# Substitutions in a minibinder against Butyrivibrio FliW

The binder covers a surface of strands, loops and short helices on the flagellar assembly factor FliW from an unclassified Butyrivibrio. Hydrophobic side chains lie among charged ones here, and the 72-residue minibinder meets them with its first and third helices and both terminal loops. All structures and binding outcomes below are computed predictions, not measurements.

Target sequence: MKLNTRIFGEIDIEDEKIITMPFGLVGFPDLQKFALIHDKDKPVGAVWYLQSMDDPDIALPVIDPLCVKPNYNPQINEDDVELLEPLTNKNLLMLVTISVPEDITNMTVNLNAPILINVDTGKGAQIEIVWGKEEYVTKYPIYDYLKGIRE

Starting binder: MNYGKFSEEEAEKIRKFFENFPKIAEEFEKLYPDASQVTEETARKFFESLGLANPRLTKIFLFLYLTTPKKN

This is the structural model for those sequences.
Amino acid sequence: MKLNTRIFGEIDIEDEKIITMPFGLVGFPDLQKFALIHDKDKPVGAVWYLQSMDDPDIALPVIDPLCVKPNYNPQINEDDVELLEPLTNKNLLMLVTISVPEDITNMTVNLNAPILINVDTGKGAQIEIVWGKEEYVTKYPIYDYLKGIRE
Amino acid sequence: MNYGKFSEEEAEKIRKFFENFPKIAEEFEKLYPDASQVTEETARKFFESLGLANPRLTKIFLFLYLTTPKKN
Repeated sequence: MKLNTRIFGEIDIEDEKIITMPFGLVGFPDLQKFALIHDKDKPVGAVWYLQSMDDPDIALPVIDPLCVKPNYNPQINEDDVELLEPLTNKNLLMLVTISVPEDITNMTVNLNAPILINVDTGKGAQIEIVWGKEEYVTKYPIYDYLKGIRE
Repeated sequence: MNYGKFSEEEAEKIRKFFENFPKIAEEFEKLYPDASQVTEETARKFFESLGLANPRLTKIFLFLYLTTPKKN
């Protein structure tokens, strides 16, 4: 599938490499097809982009929450991940969205609604956690982490 | 269910993997340049040689390596 993206220019992604999210993302319920892109020209190696294949202007920066919160261990309702079955600790890729405000020192990640991807099937969903909501907040600061790894 | 519960040691391996992904992918491509060589077994052996042996990281690497679009 060829797409002329706003951020990465023209990309050509094989259909079997497309991530399918039948329920979309928070704020984008109608975007269902995505690709994970790593920008090799950026100094921050841990940040990936979830590029919409449905809307070429939408690419969300994402990161594995263990990069910024090593003890991240949310509880998730099994019914919410039923479409991802068979999901195991071996085939699970977990990502959180990065919010990039005008003042980049206020960058945050949403620990309350991780994106779960079954890497065996290419199916994903963004899921609100059931337990840990006081610790796993929607605006968890990450600027100090990002500053530390850029050097 | 608690998905993604990891020891401190495993969490550190995961963080190092993501922070170094471009270099890891480049080294893997040098060893296995043909698409037919990109398998779970070759990736497992590669991660063992790096001291990053982990069945989850092997699967995640293959997903990211195979699903990452070529910009060229």

Each step modifies the best design so far and is compared with it. Substitutions are always in the binder.

## Step 1: P22A, I60V, F63I

Together, these substitutions are predicted to shift binding very unfavorably. Beforehand, binder P22 in helix 1 rests on target H38, while in helix 3, I60 meets target L93 and F63 meets target I19 and V119. The variant has no reliable placement. All three side chains shrink, which may leave too little hydrophobic contact.

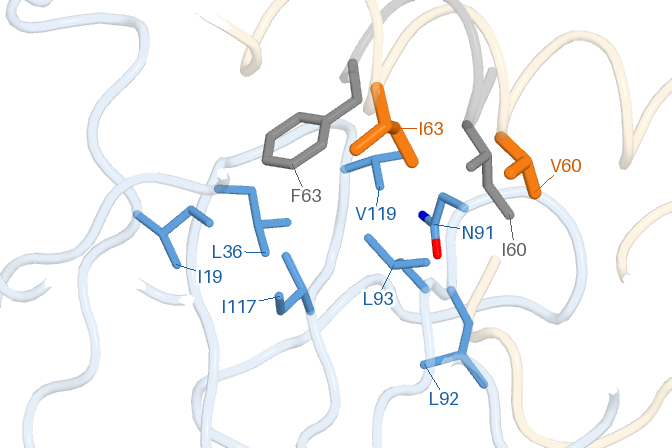
F63I and I60V, laid onto the earlier pose near target I19, L93 and V119, with old side chains gray, new ones orange and target residues blue. These views use one predicted model apiece and draw its polar contacts as dashes; the discussion ignores those that don't recur across predictions.

## Step 2: I14L, F18M, T68E

Predicted binding is reduced after these substitutions. In helix 1, L14 keeps the contact with target L66, but M18 retains only D64 of the phenylalanine's target partners A46, D64 and L93. Loop position 68 stays peripheral. A flexible methionine may fill the space less well than a ring, though its effect is not isolated.

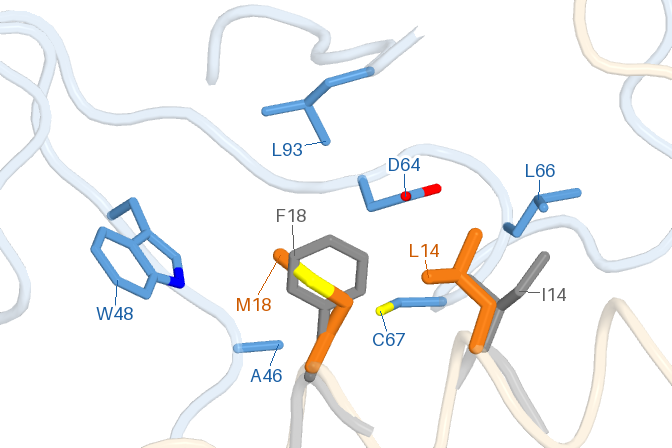
F18M and I14L with target A46, D64, L66 and L93.

## Step 3: G4L, Y65F, T67S

These three loop substitutions leave the design a stronger predicted binder and are carried forward. G4 only grazes the target, whereas L4 packs against target P74 and M94. Position 65 makes no consistent contact before or after, and S67 keeps the contact with target K17. The leucine's added hydrophobic packing is the likeliest explanation.

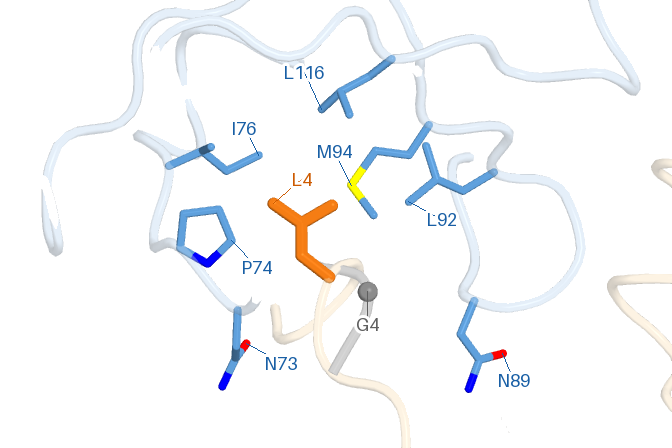
G4L with target P74, I76, L92 and M94.

## Step 4: L64K

The computed effect of L64K on binding is unfavorable. In helix 3, the lysine keeps the leucine's contacts with target L36 and W48, adds I37 and hydrogen-bonds to H38. Meanwhile, binder P22 loses target H38. The cost of placing a charge among hydrophobic residues probably outweighs the new bond.

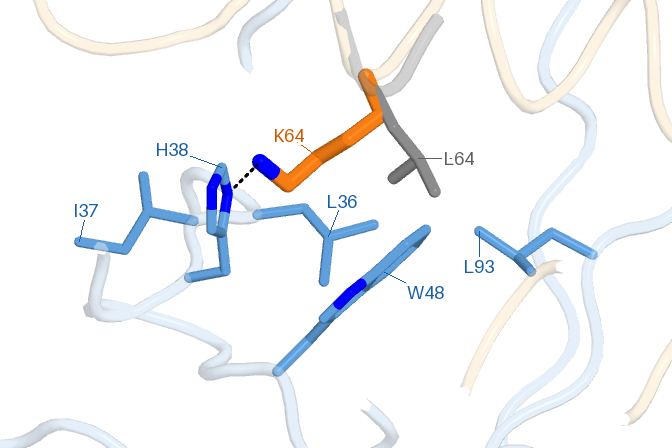
L64K with target L36, I37, H38 and W48.

## Step 5: K5Y, F21L, F63I

Placed in the best design so far, this set shifts predicted binding very unfavorably. Originally, binder loop residue K5 touches target N73, F21 in helix 1 packs against W48, and F63 meets K17, I19 and V119. No credible pose remains. Removing two rings may be responsible, and F63I is shared with step 1.

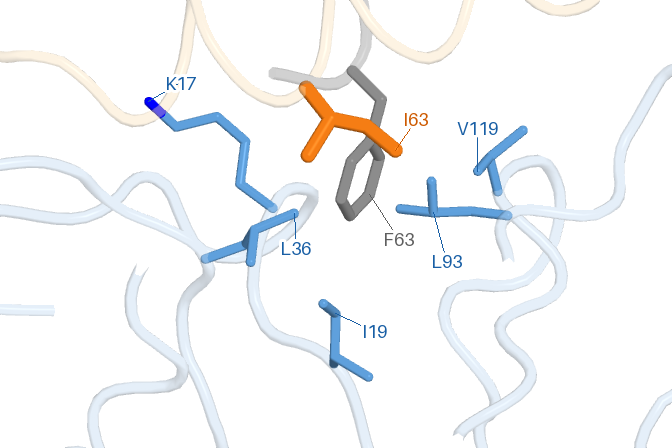
F63I with target K17, I19 and V119.

## Step 6: R15H, L66V, P69E

Modelled binding is about unchanged after these substitutions, and they are not kept. Position 15 in helix 1 trades target C67 for Y145. In the C-terminal loop, V66 loosens the contact with target K17, and E69 gives up the proline's packing on target I11, I13 and I37. The binder's F65 backbone gains a hydrogen bond to K17, so gains and losses may cancel.

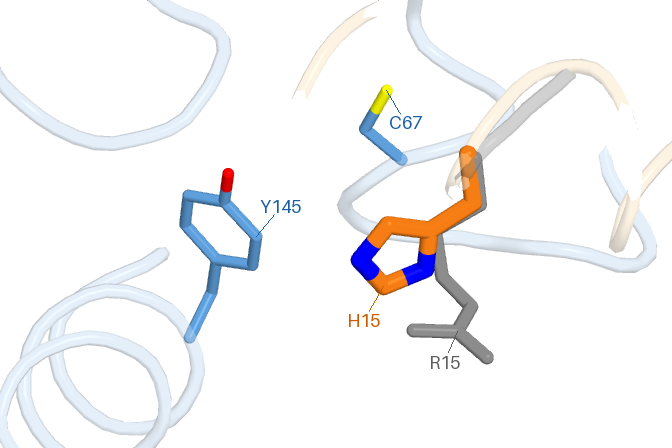
R15H with target C67 and Y145.

## Step 7: E19L, F63W, S67W

These substitutions leave the design a weaker predicted binder. In helix 1, L19 exchanges a hydrogen bond to target Y145 for packing on C67 and I149. W63 gains target L36 and L93 but loses K17, and W67 spreads from K17 across its neighbors. Broader contact does not pay here, perhaps because the polar bond is lost or the large rings fit awkwardly.

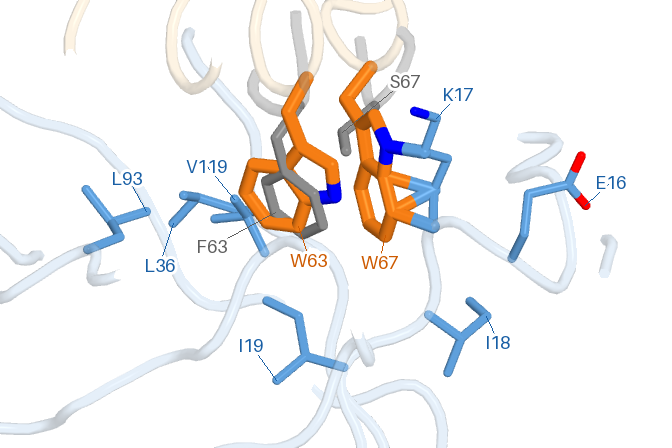
F63W and S67W with target K17, I19, L36, L93 and V119.

## Step 8: Y3L, F18P, F21T

The predicted effect of this set on binding is strongly unfavorable. It removes binder loop residue Y3 from target L87 and T88, F18 from A46, D64 and C67, and F21 from W48. The complex no longer has a dependable pose. Three rings disappear at once, and proline may also distort helix 1.

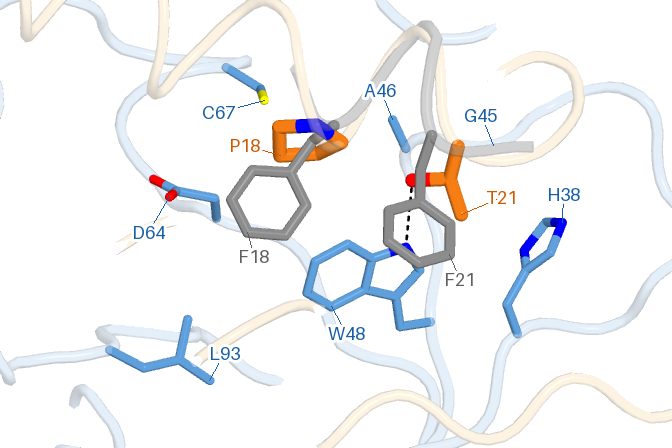
F18P and F21T with target A46, W48, D64 and C67.

## Step 9: L64F

L64F alone is predicted to shift binding very unfavorably. The phenylalanine keeps target L36 and W48 and adds L93, but binder F18 loses target C67, and binder K59 loses K90 and N91. The larger ring may displace neighboring parts of the interface. Together with L64K, this suggests that both size and hydrophobicity matter here.

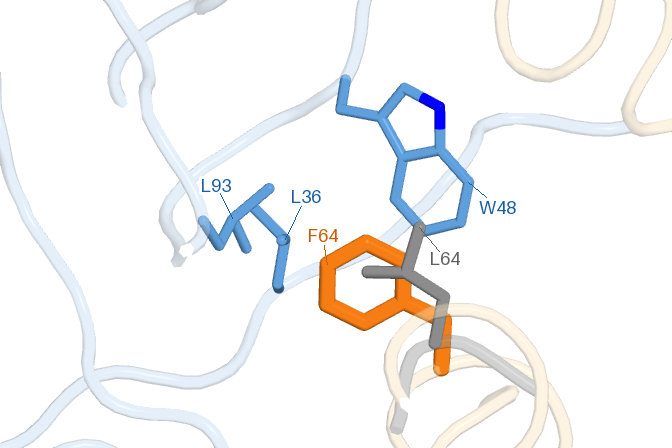
L64F with target L36, W48 and L93.

## Step 10: M1E, F21N, L66F

Predicted binding is greatly reduced after these substitutions. Before them, binder M1 lies against target E78, F21 against W48 and loop residue L66 against K17. The variant cannot be placed with confidence. E1 could repel E78, and, as in steps 5 and 8, position 21 loses its ring.

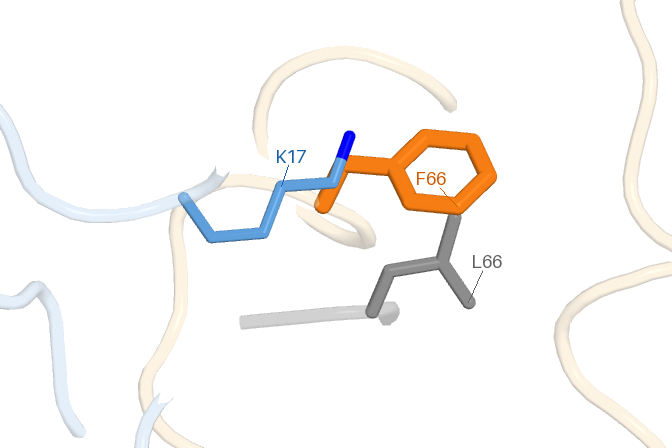
L66F, laid onto the earlier pose beside target K17.

## Step 11: F18E, E19S, L64W

This set leaves the design a far weaker predicted binder. E18 puts a negative charge close to target D64, where the phenylalanine had packed. S19 loses the hydrogen bond to target Y145, and W64 adds target L93, as F64 did. Repulsion, a missing bond and excess bulk could each contribute.

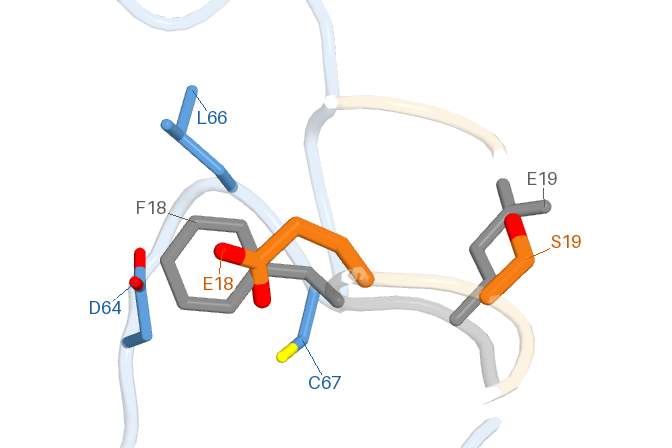
F18E and E19S near target D64, L66 and C67, with the old binder laid onto the new pose.

## Step 12: L66P

The computed effect of L66P on binding is favorable, and it is carried forward. The proline only brushes target K17, against which the leucine had packed, while the binder's F65 backbone gains a hydrogen bond to K17. That bond also appears in step 6 with no net benefit, so contacts alone do not explain the gain. Proline may help by stiffening the loop.

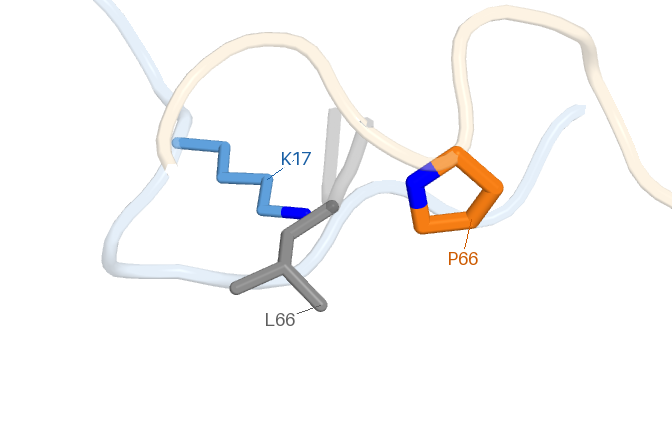
L66P beside target K17, with the old binder laid onto the new pose.

## Step 13: F6W, A11R, F21Y

These substitutions shift predicted binding favorably, and all are kept. In the N-terminal loop, W6 retains target L66 and M94, adds N89 and L92, and hydrogen-bonds to the N89 backbone. In helix 1, R11 still touches target L66 and also bonds to the backbones of P70 and Y72. Y21 keeps target W48 and adds H38.

Each substitution preserves existing packing while adding a polar group, which plausibly suits a surface with exposed backbone. Their individual contributions are unresolved.

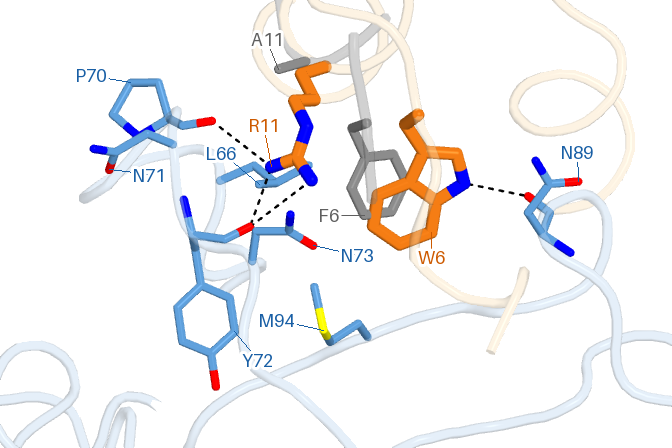
F6W and A11R with target L66, P70, Y72, N89 and M94.

## Step 14: F18Q, E19R, N72T

Modelled binding falls sharply after these substitutions. Q18 touches target D64 and C67 but loses the ring's packing on W48 and L93. R19 only skims target Y145, to which the glutamate was hydrogen-bonded. Binder position 72, at the C terminus, has almost no contact either way, so the helix 1 changes are the likelier cause.

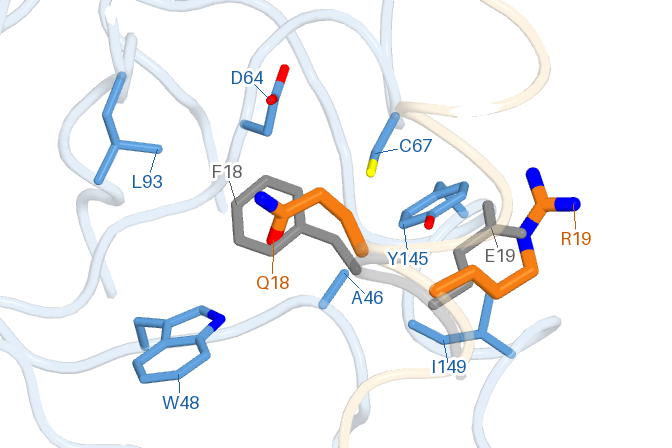
F18Q and E19R with target W48, D64, L93 and Y145.

## Step 15: F63D, L64F, F65A

This set leaves the design a much weaker predicted binder. D63 loses target I19 and V119, and the pose shifts, with F64 leaving target W48 and reaching those two residues instead. A65 keeps the backbone bond to target K17. Aspartate probably suits this hydrophobic patch poorly, although L64F is already very unfavorable alone.

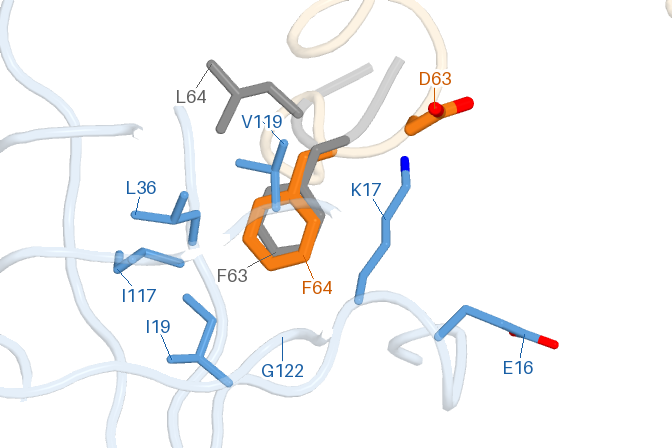
L64F and F63D with target K17, I19, L36 and V119.

## Step 16: W6F, R11L, F18L

The predicted effect of these substitutions on binding is unfavorable. F6 and L11 still touch target L66 but lose the hydrogen bonds to the backbones of N89, P70 and Y72. L18 gives up target W48 and L93. The result is consistent with those bonds being useful, though the lost ring at position 18 could also account for it.

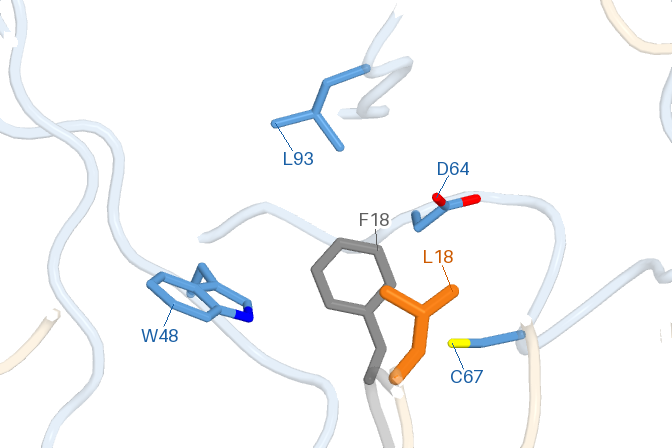
F18L with target W48, D64, C67 and L93.

## The resulting design

The best design overall comes from step 13 and carries G4L, F6W, A11R, F21Y, Y65F, L66P and T67S. It has a confidently modelled interface and is predicted to bind far better than the start.

Final binder: MNYLKWSEEEREKIRKFFENYPKIAEEFEKLYPDASQVTEETARKFFESLGLANPRLTKIFLFLFPSTPKKN

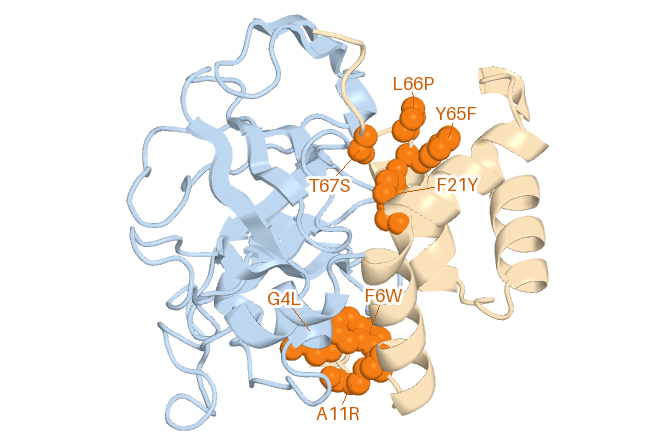
The final complex, with the target pale blue, the binder pale orange and side chains that differ from the start as orange spheres.

## What this target wants from a binder

The predictions favor a hydrophobic center, with binder F18 on target W48 and L93, an aromatic residue at 21 on W48, F63 on I19 and V119, and L64 on L36 and W48. Around it, they favor L4 on target P74 and M94, hydrogen-bond donors at 6 and 11 that reach the target backbone, E19 bonded to target Y145, and proline at 66.

They argue against a positive charge or an aromatic ring at binder position 64, acidic residues at 18 or 63, and loss of the rings at 18, 21 or 63. Only L64K, L64F and L66P are tested alone, so the other preferences are inferred from combined substitutions.